# Fitting a minibinder to a transposase protein, swap by swap

The target was a protein from cyanobacteria (Cyanophyceae) containing a transposase IS204/IS1001/IS1096/IS1165 zinc-finger domain, and the sequence used may be only one domain of it.

Target sequence: MASTRELKILTQLLNLEGIKVISFRQYKGLGIILQIESVSNESICPRCGIKTRQLHQNHKYIIKDLPWGEQQVFLEINKRQFKCKKCQKPFTEDLYFVAKRRKYTKRLANKTVKELLKSDIQTIAIKGNLTTGEIEKMLQDASRENTD

The binder was a helical miniprotein of 78 residues.

Starting design: DAAAELDRMAAKAVAMMKGGGSPEEAREFVRELAPKVEEYKKAVADASDDDDDDDDAEELKSILFLLLLIYGRFLQLL

Structure prediction before any mutation:
Amino acid sequence: MASTRELKILTQLLNLEGIKVISFRQYKGLGIILQIESVSNESICPRCGIKTRQLHQNHKYIIKDLPWGEQQVFLEINKRQFKCKKCQKPFTEDLYFVAKRRKYTKRLANKTVKELLKSDIQTIAIKGNLTTGEIEKMLQDASRENTD
Amino acid sequence: DAAAELDRMAAKAVAMMKGGGSPEEAREFVRELAPKVEEYKKAVADASDDDDDDDDAEELKSILFLLLLIYGRFLQLL
């Protein structure tokens, strides 16, 4: 069982606004999986702009984050679907720290792209425990953000 | 004691991550952390030589684990 001290320190080290660590587990040779959740129990409907707390369902989601030294870091979250009070249609919460439609954090993607200025894709894939396909998608996403 | 030292190290790391430190302060903090990590590695190794699964050995392993995470997470900020 994770101690209150461990969870507090992990939440602080994770440093994601509005996110707390509620448990963790270690994998020998892989790193650490942080079970996280949002501190907020509400979300904003993308269609209406109305806040809702009405849960519809959720799905487990595993996200790669920046490693902590030699520890690979994965984030496990029950990604929530809410039901809008006004339009009565479900929507999935937007996780601000995750690259859109990807299973890695924006900060992992950003650092990976910067490292490609100094190294090759194969070296970065091995060091970061990433597939070359993931790195290529990070590059594609970065190109869209930087193009006219 | 060890737990209090960990709490102080964690608080300092967090303050720097939130924009409270200069590059020189960050480098000095890393220099401070490195010998502490080695100190706890030795303490854990010494405790493992005992025929034990006692709470003291497990607490030392937990402290070392968290110190290694602070060290690693903090290096990413440099």

The target's site combined a greasy surface (Ile9, Leu10, Leu13, Phe24 and Ile32) with a loop running from Leu66 through Trp68 to Gln71. Polar residues included Arg5, Glu6, Asn15, Arg107 and Lys111. The binder met this site with its first and third helices.

All structures and outcomes here came from computation, and no affinity was measured. Each step was compared with the reference, meaning the best design up to that point.

## Step 1: Met17Ile + Ile70Thr

For Met17Ile + Ile70Thr, the predicted verdict on binding was favorable. In the first helix, position 17 moved from the target's Leu13 to its Asn15. In the third, the smaller Thr70 still touched target Leu13, as isoleucine had. The binder's Gln76 also gained hydrogen bonds, to the backbone of target Leu66 and, through its own backbone, to target Lys111.

The binder may have settled differently on the site, though neither swap could be credited alone. Both were carried forward.

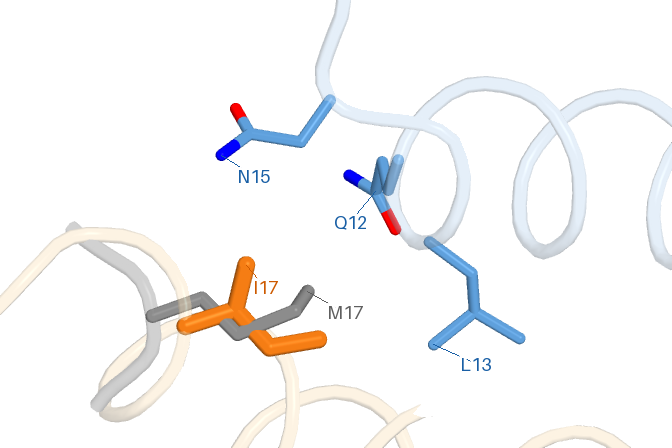
Met17Ile near target Gln12, Leu13 and Asn15, with the old side chain in gray, the new one in orange and target residues in blue. Dashes in these pictures mark polar contacts in a single prediction; the text follows the consensus of the predictions, so the two can differ.

## Step 2: Arg73Lys + Gln76Met

The Arg73Lys + Gln76Met variant was predicted to bind far less tightly than the reference, and it could not be placed reliably. In the third helix, Arg73 had hydrogen-bonded to the backbone of target Leu13 and lain against Leu13 and Trp68, despite the like charge of target Arg107 nearby. Gln76 had bonded to the target's backbone at Leu66 and Pro67.

Lysine keeps the charge but lacks arginine's flat, multi-donor tip, and methionine has no amide. Either loss could have mattered.

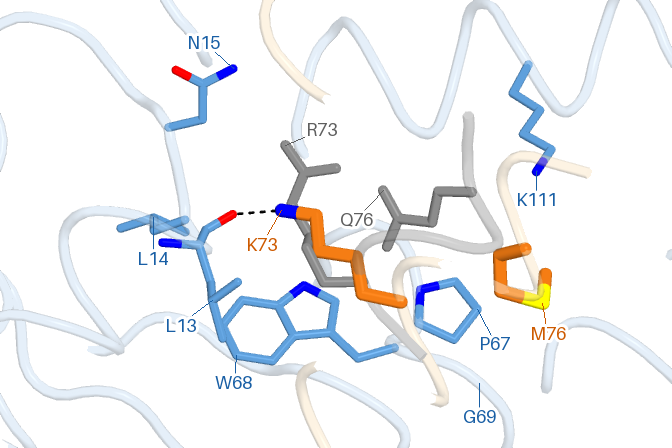
Arg73Lys + Gln76Met with target Leu13, Pro67, Trp68 and Lys111.

## Step 3: Lys12Arg + Ala15Arg

The Lys12Arg + Ala15Arg form performed about on a par with the reference in the predictions. Neither first-helix position held a lasting target contact, before or after, which probably explained the tie. Elsewhere, binder Leu66 picked up target Leu10, while binder Gln76 lost its bond to the backbone of target Leu66. The swaps were not kept.

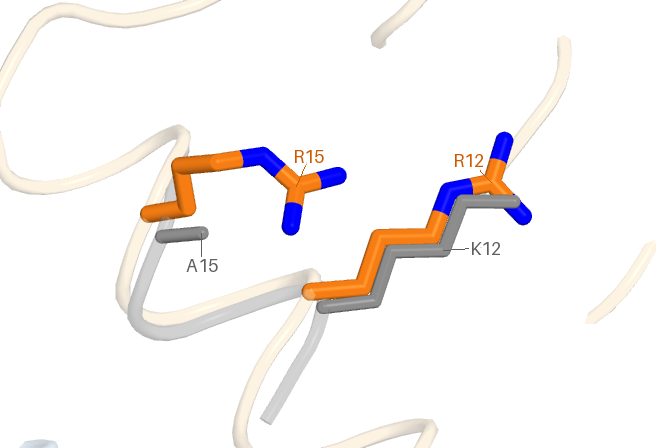
Lys12Arg + Ala15Arg, with no target residue close enough to draw.

## Step 4: Lys18Arg + Arg73Trp

Computation placed Lys18Arg + Arg73Trp far below the reference, with no dependable binding position. Lys18, in the first helix, had rested against target Asn15, and arginine preserved its charge. The more drastic swap was at 73, where a rigid tryptophan may have been unable to reproduce arginine's bond to the backbone of target Leu13. The pairing left the blame uncertain.

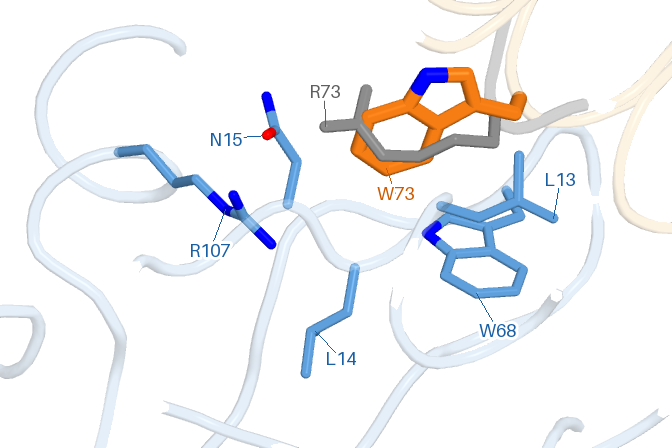
Arg73Trp with target Leu13, Trp68 and Arg107.

## Step 5: Asp7Tyr + Lys18Val

If Asp7Tyr + Lys18Val were made, the prediction was that binding would be badly compromised. No trustworthy complex emerged. Tyrosine removed the negative charge that the binder's Asp7 had used in a salt bridge with target Arg5, and valine shortened the side chain that had reached target Asn15. Either could have loosened the first helix.

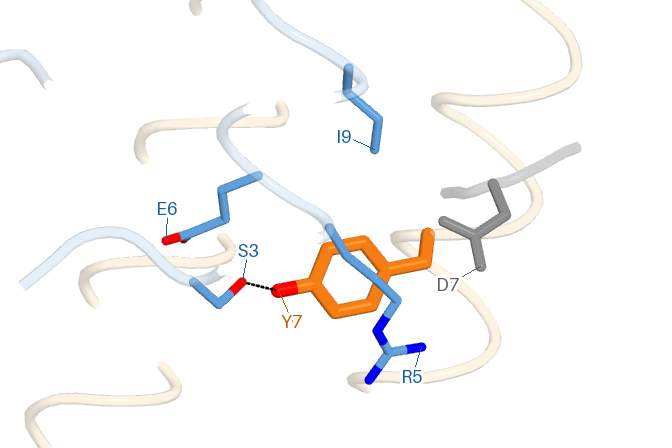
Asp7Tyr with target Arg5, Glu6 and Ile9.

## Step 6: Lys18Glu + Arg73Gln

For Lys18Glu + Arg73Gln, the computed verdict was strongly unfavorable, and the binder's placement was uncertain. Glutamate reversed the charge beside target Asn15. Glutamine at 73 can donate hydrogen bonds, but may have been too short to span target Leu13 and Trp68. Removing the positive charge near target Arg107 did not rescue the pair.

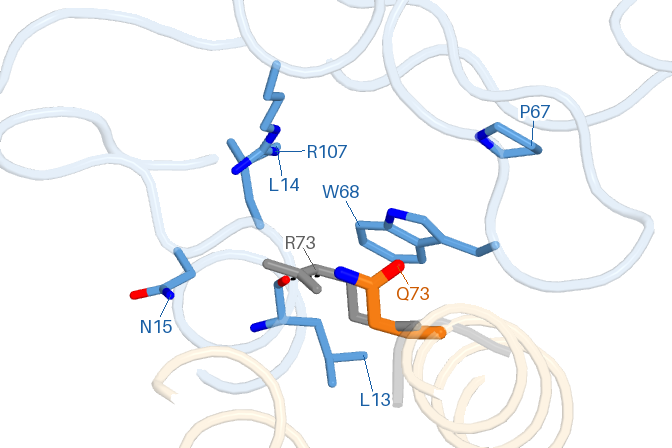
Arg73Gln with target Leu13, Trp68 and Arg107.

## Step 7: Leu69Glu + Gln76Arg

The Leu69Glu + Gln76Arg complex was modelled as much weaker than the reference, with no clear arrangement. The binder's Leu69, in the third helix, had sat against target Trp68 and Gln71. Glutamate there would put a charge on a largely greasy surface, where shedding water is costly. Arginine at 76 would bring a positive charge near target Lys111, another possible penalty.

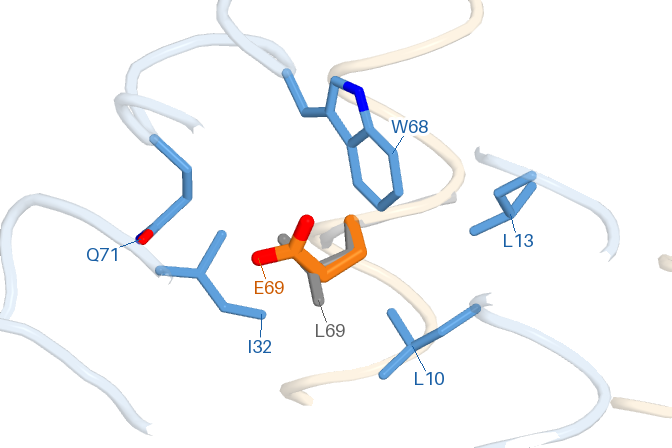
Leu69Glu, laid onto the earlier design's pose, with target Leu10, Ile32, Trp68 and Gln71.

## Step 8: Lys18Leu + Leu66Ile

The Lys18Leu + Leu66Ile form fared far worse than the reference computationally and had no reliable fit. The binder's Leu66, in the third helix, had leaned on target Glu6 and Ile9. Isoleucine is just as greasy but branches nearer the backbone, which may have spoiled that fit. The loss of Lys18 beside target Asn15 was an equally open explanation.

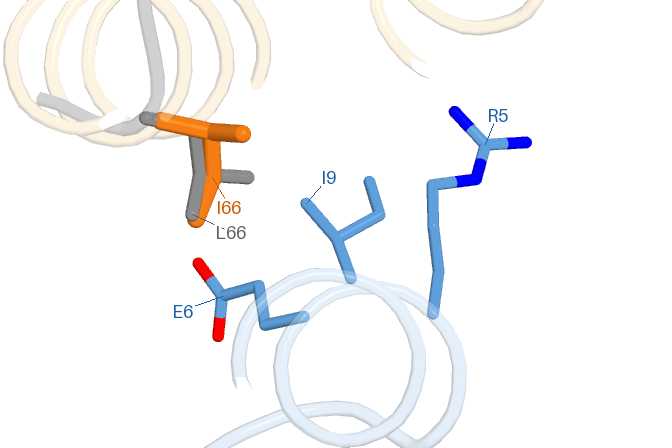
Leu66Ile with target Arg5, Glu6 and Ile9.

## Step 9: Ala43Arg + Leu68Arg

The predictions put Ala43Arg + Leu68Arg above the reference. Position 43 in the binder's second helix and position 68 in its third had no consistent target contact in either version, so the contacts did not explain the gain. Both arginines were carried forward.

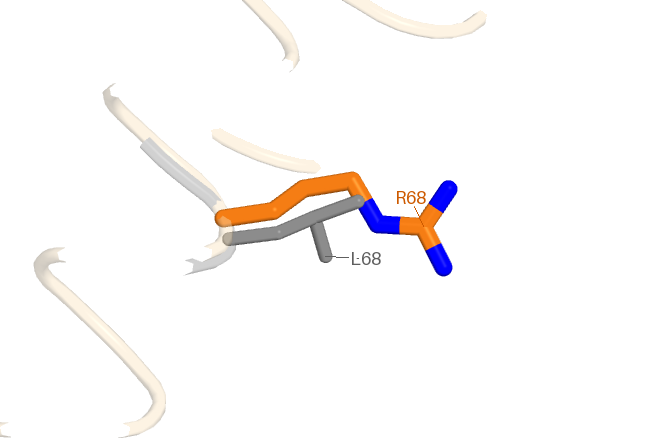
Leu68Arg, with no target residue near enough to appear.

## Step 10: Arg73Leu + Gln76Met

With Arg73Leu + Gln76Met, binding was expected to be severely compromised. Leu73 still touched target Leu13 and Trp68 but lost the hydrogen bond to Leu13's backbone. Met76 touched target Pro67 and bonded to Lys111 through its own backbone, but lost glutamine's bond to the Pro67 backbone. Binder Ile17 gained target Leu13, while binder Thr70 lost it and binder Leu66 left target Arg5.

Greasy contact apparently could not replace the side-chain bonds to the target's backbone.

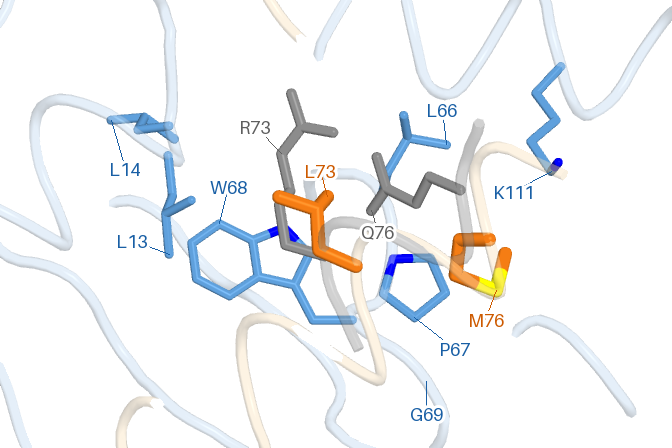
Arg73Leu + Gln76Met with target Leu13, Pro67, Trp68 and Lys111.

## Step 11: Ala3Phe + Leu66Val + Leu69Ser + Arg73Glu

The predicted verdict on Ala3Phe + Leu66Val + Leu69Ser + Arg73Glu was heavily unfavorable, with no convincing placement. Phenylalanine added bulk where alanine had only grazed target Arg5. Valine and serine shrank the leucines that had covered target Ile9, Leu10 and Trp68, and glutamate could not donate arginine's bond to the backbone of target Leu13. Too much changed to single out a cause.

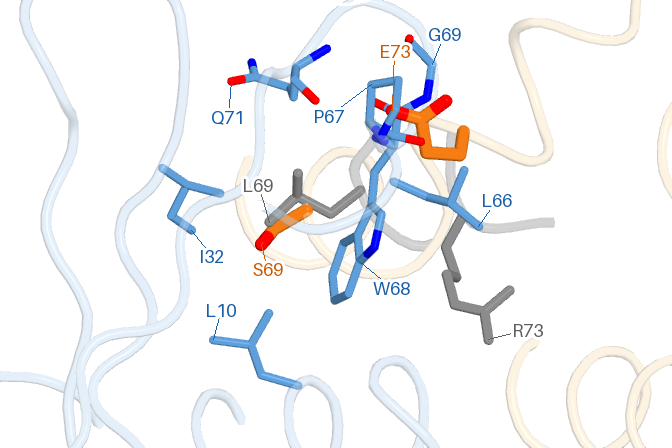
Arg73Glu + Leu69Ser, laid onto the earlier design's pose, with target Leu10, Ile32, Trp68 and Gln71.

## Step 12: Asp7Glu + Lys12Arg + Thr70Ile + Gln76Ser

The Asp7Glu + Lys12Arg + Thr70Ile + Gln76Ser variant was predicted to bind less tightly than the reference. Glu7 only brushed target Arg5, losing the salt bridge, and Arg12 stayed off the interface. Ile70 still met target Leu13, which binder Ile17 also reached, but binder Arg73 no longer lay against it. Ser76 bonded to target Lys111 and the backbone of Pro67 and Gly69, yet lost contact with target Leu66.

The new hydrogen bonds seemingly did not offset the combined losses.

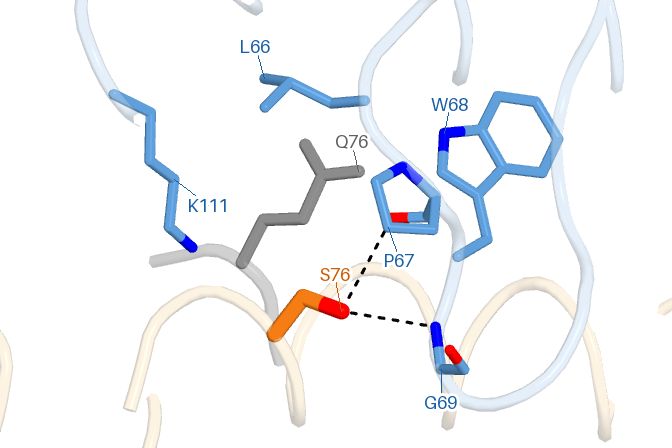
Gln76Ser with target Leu66, Pro67, Gly69 and Lys111.

## Step 13: Ala10Glu + Ile17Ala + Ser62Met + Leu66Pro

In the modelling, Ala10Glu + Ile17Ala + Ser62Met + Leu66Pro performed far worse than the reference and found no credible binding mode. Glutamate put a charge beside target Ile9, alanine trimmed the side chain touching target Asn15, and methionine removed the hydroxyl bonded to target Glu6. Proline, which lacks a backbone amide hydrogen, may also have disrupted the third helix.

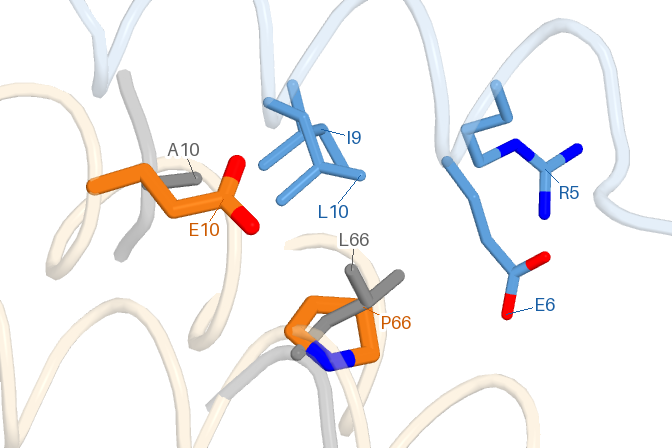
Leu66Pro + Ala10Glu with target Arg5, Glu6, Ile9 and Leu10.

## Step 14: Ala3Glu + Ala10Val + Asp52Glu + Leu69Met

Computed binding placed Ala3Glu + Ala10Val + Asp52Glu + Leu69Met above the reference. Glu3 turned a glancing contact with target Arg5 into a salt bridge. Val10 kept target Ile9 with a larger greasy side chain, while Glu52, in a loop, remained away from the target. Met69 gave up target Gln71, kept Trp68 and reached Leu10 and Ile32.

The charge pairing and methionine's flexible reach were both plausible contributors. All four swaps were carried forward.

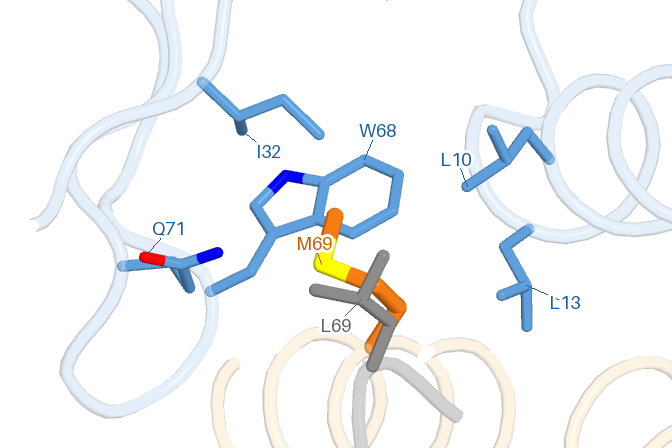
Leu69Met with target Leu10, Ile32, Trp68 and Gln71.

## Step 15: Asp7Glu + Ser62Glu + Met69Phe + Gln76Thr

Asp7Glu + Ser62Glu + Met69Phe + Gln76Thr was expected to leave binding essentially untouched. Glu7 lost target Arg5, but Glu62 and the binder's unchanged Glu59 formed salt bridges with it. Glu62 also traded serine's bond to target Glu6 for one to Ser3, while sitting near Glu6's like charge.

Phe69 kept target Ile32 and Trp68 and exchanged Leu10 for Gln71. Thr76 lost the bond to target Pro67 but touched Trp68, and binder Leu75 settled against target Gly69. Gains and losses may have cancelled, and the reference stayed.

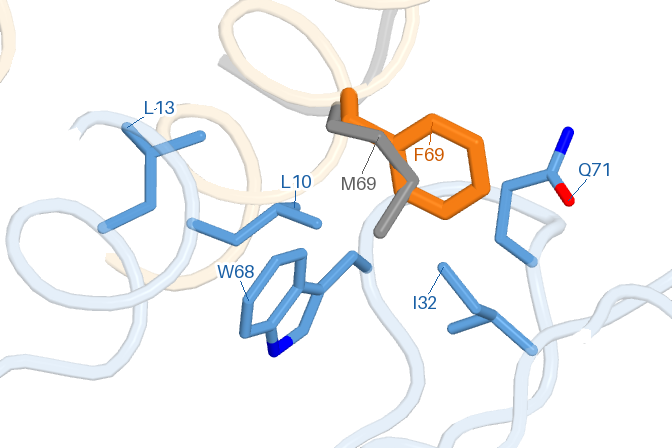
Met69Phe with target Leu10, Ile32, Trp68 and Gln71.

## Step 16: Met69Leu + Leu75Gln

For Met69Leu + Leu75Gln, the predicted verdict was unfavorable. Leu69 retained target Trp68 but no longer reached Leu10 or Ile32. Position 75 only skimmed target Gly69 with either side chain. That made the loss of methionine the likelier cause, though it was not tested alone.

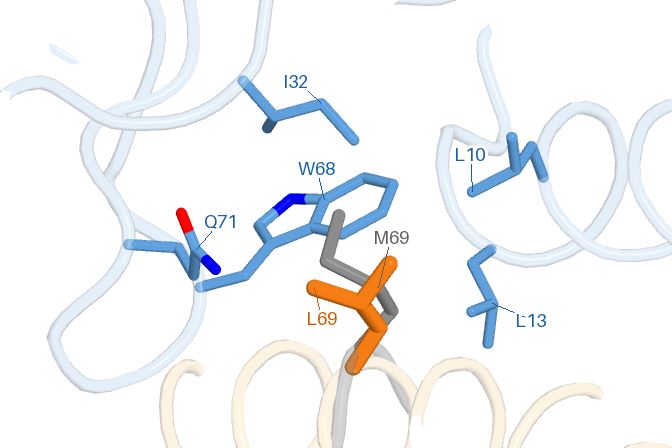
Met69Leu with target Leu10, Ile32 and Trp68.

## The best design

The design from step 14 was the best overall, with a confidently modelled interface and far better predicted binding than the start. It carried Ala3Glu + Ala10Val + Met17Ile + Ala43Arg + Asp52Glu + Leu68Arg + Leu69Met + Ile70Thr.

Final sequence: DAEAELDRMVAKAVAMIKGGGSPEEAREFVRELAPKVEEYKKRVADASDDDEDDDDAEELKSILFLLRMTYGRFLQLL

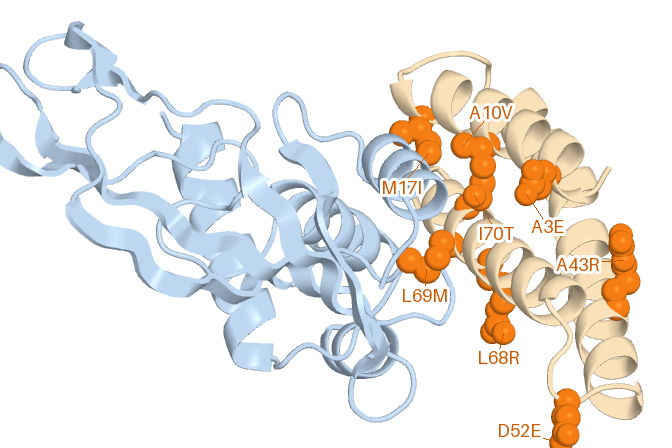
The final complex, with the target in pale blue, the binder in pale orange and side chains that differ from the start as orange spheres.

## What this target wants from a binder

The predictions favored a greasy center. The binder's Leu6, Val10 and Leu66 covered target Ile9, Phe65 met Phe24 and Ile32, and Thr70 touched Leu13. Binder position 69 seemed to suit a large nonpolar side chain reaching target Ile32 as well as Trp68: methionine, or perhaps phenylalanine.

Around that center, they favored acidic side chains facing target Arg5, here Glu3 and Asp7, with Ser62 bonding to target Glu6. Binder Arg73 and Gln76 gripped the target's backbone, although threonine at 76 was tolerated in one combination. Binder Ile17 and Lys18 rested against target Asn15.

The predictions argued against replacing the binder's Arg73, Leu66 or Lys18, putting polar side chains at 69, or using methionine or arginine at 76. Every variant that did so fared far worse, but each carried other swaps too, so these remain cautions inferred from combinations.